Mutating a nanobody against a Paenibacillaceae anti-sigma factor antagonist

Target, the anti-sigma factor antagonist: MNQEKKFNIYKEVMAEEIVIYLSGELDLSVAPEMRSDLEPFINQTKRALTLNLKDLKYIDSTGIGILVSILKTRDALKAPFGVEEIPPKIKRLFDITGISQYICPLEGSSERKEEII

Starting nanobody, numbered sequentially along its chain: QVQLQESGGGLVQPGGSLRLSCAASGFSISEAALSWVRQAPGEGREWVSFIFIEFDLTYYADSVKGRFTIARDNVKNTLYLLMDSLKSDDTAVYYCAKVSADVRDDDLFYWGQGTQVTVSS

All structures and binding effects here are computational predictions, not experimental measurements.

1. The starting nanobody has no reliable placement on the target, so its CDR2 residue F55 has no assignable contacts. Would ordering F55Y give a better predicted binder? No, a roughly equivalent one. The added hydroxyl leaves the placement uncertain, and the starting sequence remains the working design.

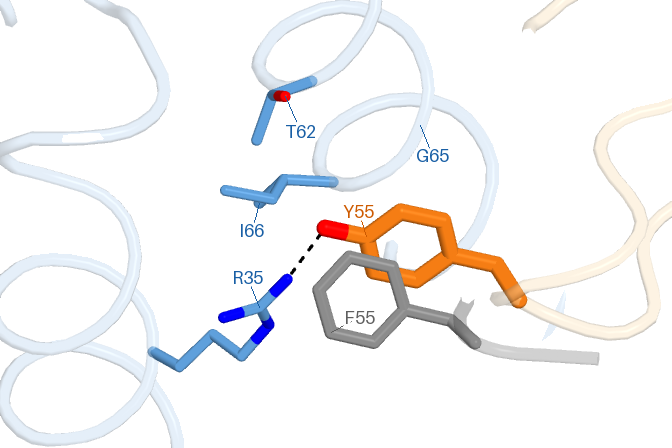
F55Y, with the old side chain in gray, the new one in orange, and target R35, T62, G65 and I66 in blue. Only one of the repeated predictions is pictured each time, with dashes for its possible hydrogen bonds; the text counts only contacts that most of the models share.

2. Does A101T+L108F, at CDR3 positions that also lack assignable contacts, weaken predicted binding? No, it strengthens it, and this mutant becomes the working design. A credible complex appears, with binder F108 against target K89 and L93, and binder T101 grazing target D60 and S61. The aromatic ring plausibly covers leucine and the lysine's hydrocarbon stem, but neither mutation is tested alone.

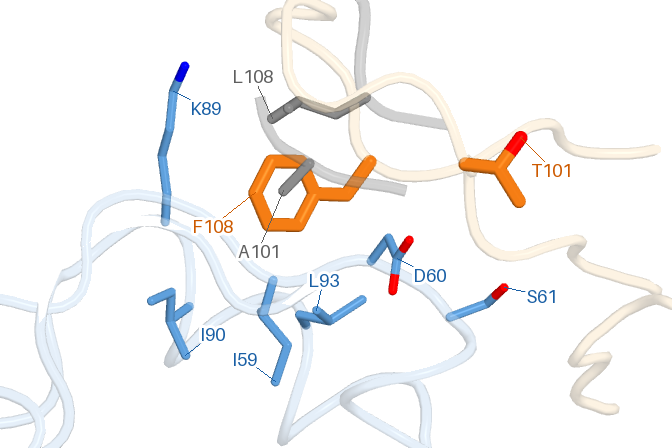
A101T+L108F near target D60, S61, K89 and L93, with the old binder laid onto the new pose.

3. In CDR3, V103 touches target Y58, D106 forms a salt bridge with target K89, F108 meets target K89 and L93, and F109 meets target L93 and I96. Up, down or flat: where does V103I+D106G+F108L+F109S take predicted binding? Flat, so it is not kept. I103 adds target I90, L108 touches target K89 and R92, G106 loses the bridge, and S109 only brushes target I96. Gains may offset losses, or the lost contacts may matter little.

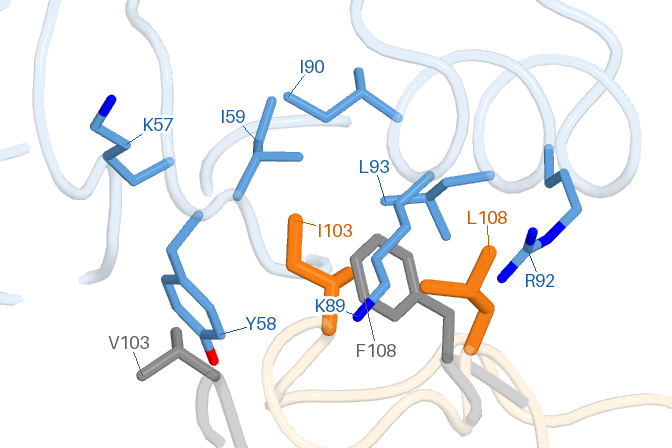
V103I+F108L near target Y58, K89, I90 and R92, with the old binder laid onto the new pose.

4. In CDR2, Y59 lies against target V68, G98 and Y102 and hydrogen-bonds to the backbone of target T97. A33 in CDR1 grazes target S61, T101 grazes target D60 and S61, and F109 covers target L93 and I96. How does A33V+Y59F+T101E+F109R alter predicted recognition? It worsens greatly, leaving no dependable pose. Glutamate near an aspartate and arginine on a hydrophobic patch are both suspects, though neither is isolated.

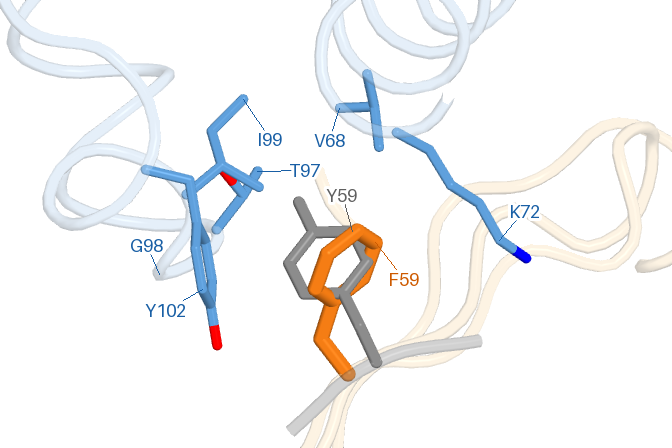
Y59F among target V68, T97, G98 and Y102.

5. In CDR2, F50 rests on target I64 and T97, and F55 on target T62 and G65. Would ordering F50Y+F55T give a better predicted binder? No, a far worse one, which cannot be placed reliably. A hydroxyl at position 50 may be hard to bury, although threonine at 55 could also contribute.

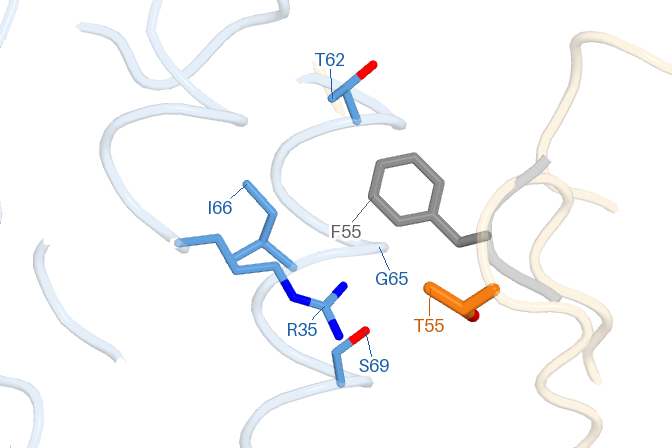
F55T near target T62 and G65, with the mutant laid onto the working design's pose.

6. Binder V99 in CDR3 touches target S61 and L93, V103 touches target Y58, and F55 and Y59 have the contacts just described. Does F55Y+Y59F+V99Q+V103N weaken predicted binding? Yes, severely, and no convincing complex remains. A polar amide at 99 may suit the target's leucine poorly, but the blame cannot be divided.

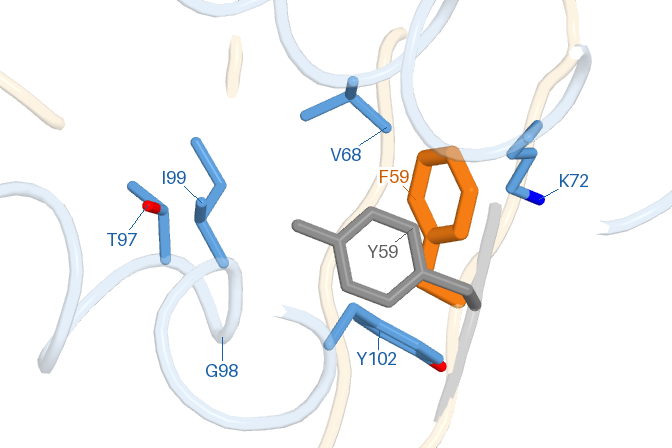
Y59F near target V68, T97 and Y102, with the mutant laid onto the working design's pose.

7. In CDR2, L57 sits against target G65 and V68, while the backbone of T58 hydrogen-bonds to target K72. Does L57D+T58R send predicted binding up, down or leave it flat? Down, with the pose now uncertain. Aspartate is costly to strip of water beside a valine, and arginine may repel the lysine, so either could be responsible.

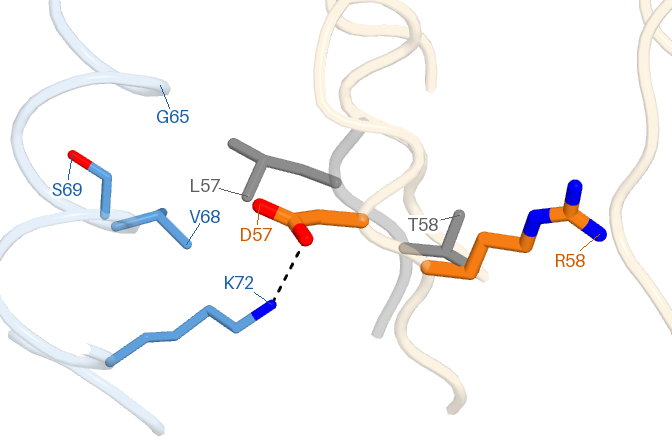
L57D+T58R beside target G65, V68 and K72.

8. Binder S35 in CDR1 hydrogen-bonds to the backbone of target I96, and T58 uses its own backbone to bond with target K72. How does S35H+T58S alter modelled recognition? It worsens sharply, and no trustworthy pose emerges. Serine at 58 could keep a backbone bond, so crowding by histidine at 35 seems the likelier cause.

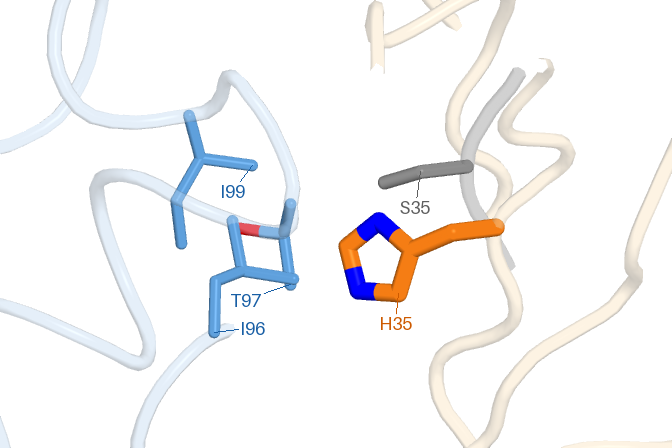
S35H beside target I96, T97 and I99.

9. F52 in CDR2 lies on target S61 and G65, and binder D106 pairs with target K89. Would ordering F52W+D106E give a better predicted binder? No, a worse one. The pose shifts: W52 meets target S61 and I64, and E106 finds no lasting partner. CDR3 gains contacts with target I90 and I96, but binder S35 loses its hydrogen bond, F55 leaves target T62, and L57 leaves target G65. The rearrangement may matter more than the salt bridge, which mutant 3 loses without net harm.

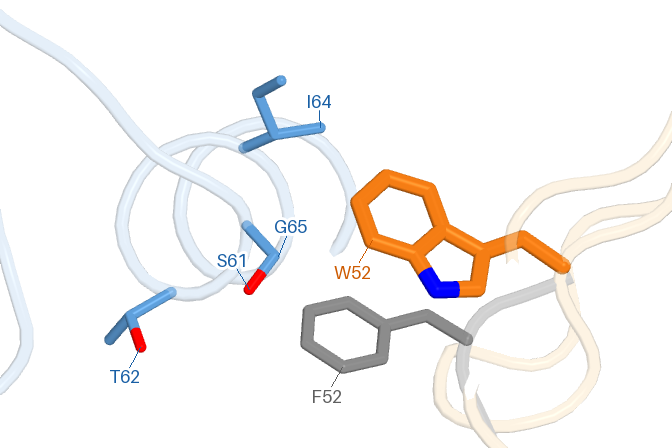
F52W beside target S61, I64 and G65.

10. Binder T58 bonds to target K72, Y59 lies among target V68, G98 and Y102, S100 in CDR3 skims target D60, and F109 covers target L93 and I96. Does T58R+Y59R+S100R+F109H weaken predicted binding? Yes, greatly, and the placement becomes unreliable. Three arginines probably bring too much bulk and charge to a largely nonpolar surface bordered by lysine.

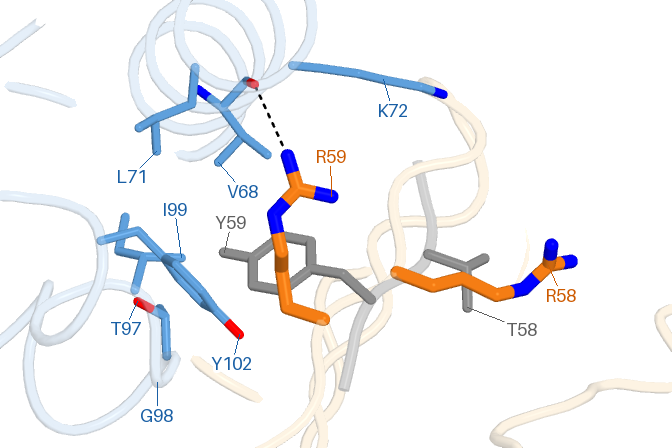
T58R+Y59R near target V68, K72 and Y102.

11. Binder L57 touches target G65 and V68, and F109 touches target L93 and I96. Up, down or flat: what is predicted for L57Y+F109V? Flat, so the working design stands. Y57 meets target V68 and S69, and V109 retains target I96. Framework W47 and Y60 gain contacts with target Y102, while F55 loses target T62 and Y59 loses target G98. Both mutated sites seem to tolerate other uncharged side chains.

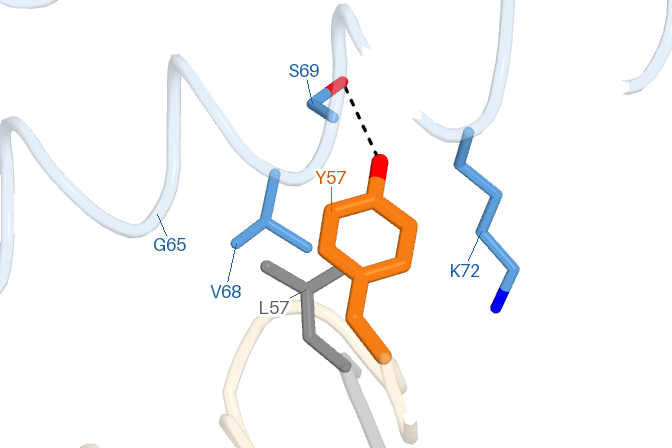
L57Y beside target G65, V68 and S69.

12. Binder S100 makes only glancing contact with target D60. How does S100F alter predicted recognition? It worsens drastically, with no reliable pose. So faint a contact does not explain the loss; perhaps CDR3 needs a small residue here to hold its shape, which would also fit mutant 10.

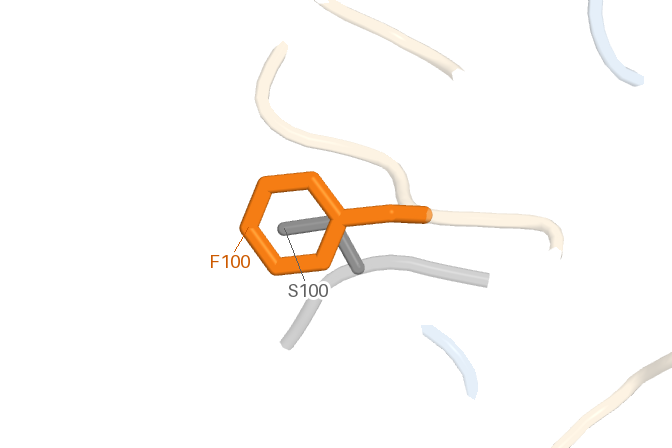
S100F, with no target residue close enough to draw.

13. Binder F50 contacts target I64 and T97, and L57 contacts target G65 and V68. Would ordering F50Y+L57V give a better predicted binder? No, a much worse one, without a credible complex. Mutant 5 shares F50Y, which strengthens suspicion of the hydroxyl, although the shorter valine may also reach the target poorly.

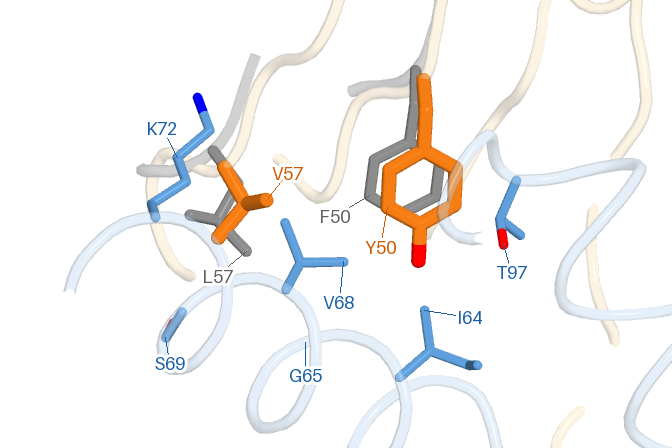
F50Y+L57V near target I64, V68 and T97, with the mutant laid onto the working design's pose.

14. Binder F55 meets target T62 and G65, while V99, F108 and F109 cluster around target L93. Does F55T+V99F+F108I+F109I weaken predicted binding? Yes, heavily, and the binder has no clear placement. The CDR3 replacements are all hydrophobic, so any harm there probably comes from shape, such as crowding at 99. F55T, shared with mutant 5, is another candidate.

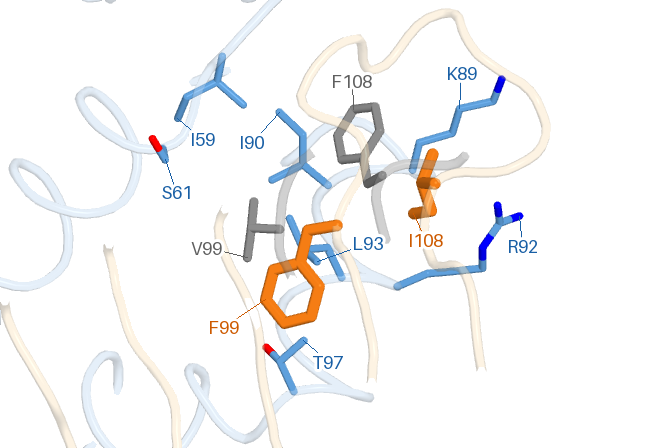
V99F+F108I near target S61, K89 and L93.

15. Binder F52 lies on target S61 and G65, T101 grazes target D60 and S61, V103 touches target Y58, and F109 covers target L93 and I96. Up, down or flat: where does F52W+T101L+V103T+F109T take predicted binding? Far up, making this the working design. W52 spans target S61, I64 and G65, and T109 keeps target I96. L101 rests on target S61, with a hydrogen bond between their backbones. T103 bonds to the backbone of target I59 through both backbone and hydroxyl, makes a backbone bond to target K89, and nestles against target K89, I90 and L93. Binder Y60, D62 and D102 gain contacts, while F55, L57 and Y59 shed some. Backbone pairing along CDR3 is a plausible reason for the gain, but no mutation earns sole credit, and F52W also occurs in the poorer mutant 9.

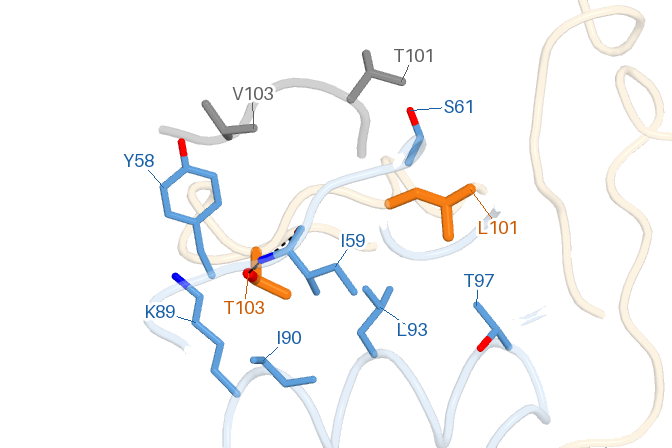
T101L+V103T near target I59, S61, K89 and L93, with the old binder laid onto the new pose.

16. Binder F55 now has no persistent target contact. How does F55Q alter predicted recognition? It improves, and the mutation is carried into the working design. Q55 has no steady partner either. Framework W47 gains packing and a hydrogen bond with target I96, while Y59 loses its bond to target T97 and its contact with target G98. Local contacts do not explain the gain; glutamine may simply suit an exposed site.

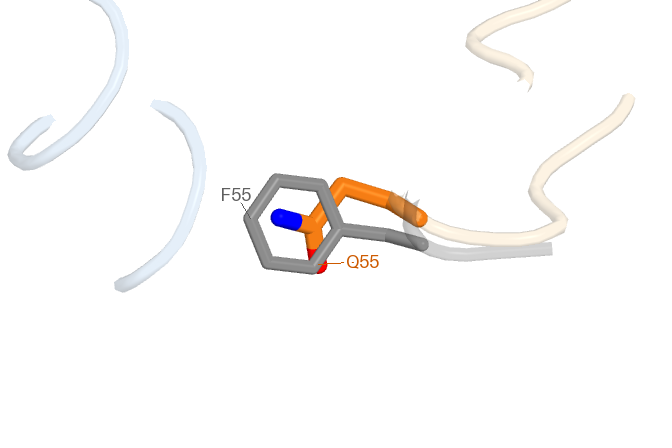
F55Q, with no target residue near enough to show.

17. R104 in CDR3 lies against and hydrogen-bonds to target Y58, and forms a salt bridge with target D60. Would ordering R104W give a better predicted binder? No, a worse one. W104 keeps only the packing on target Y58. Binder Y59 gains contacts with target T97 and G98, but W47 loses target I96 and D105 loses its backbone bond to target K89. Aromatic bulk apparently cannot replace arginine's charge and hydrogen bonding.

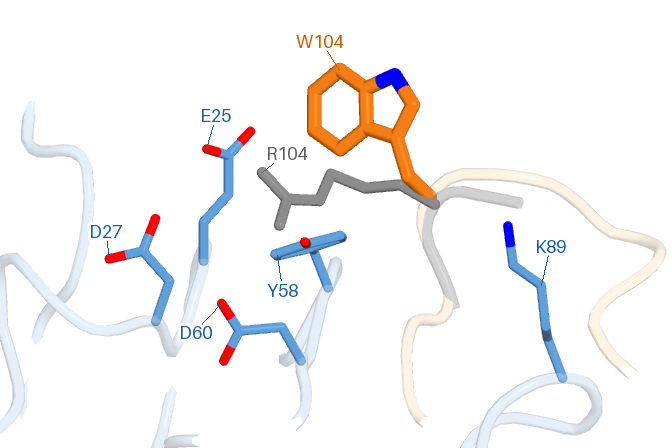
R104W near target Y58, D60 and K89.

The best design overall is mutant 16, which carries F52W+F55Q+A101L+V103T+L108F+F109T relative to the start and is predicted to bind far better.

Its sequence is: QVQLQESGGGLVQPGGSLRLSCAASGFSISEAALSWVRQAPGEGREWVSFIWIEQDLTYYADSVKGRFTIARDNVKNTLYLLMDSLKSDDTAVYYCAKVSLDTRDDDFTYWGQGTQVTVSS

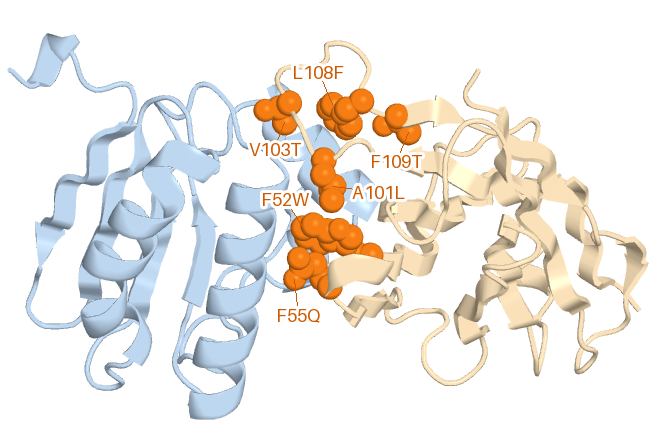
The final complex, with the target pale blue, the binder pale orange, and side chains that differ from the start as orange spheres.

The predictions favor a CDR3 that pairs its backbone with target I59 and S61, here through L101 and T103, whose small, hydroxyl-bearing side chain both bonds and packs. They favor arginine at binder 104 facing target Y58 and D60. Binder F108 covers target K89, R92 and L93, while the D106 salt bridge and a ring at 109 appear dispensable.

Elsewhere, the favored design lays aromatic and nonpolar side chains on the target's helices: W52 on target I64 and G65, L57 on target V68, W47, F50, V99 and W111 around target I96 and T97, and Y59 on target I99 and Y102. Binder S35 hydrogen-bonds to target I96, and Y60 and D62 to target Q101. Once position 55 is out of contact, glutamine is preferred to phenylalanine.

The predictions argue most directly against bulk at binder 100 and tryptophan at 104. On the weaker evidence of combined mutations, they also discourage tyrosine at 50, larger residues at 35 and 99, and charges at 57 to 59.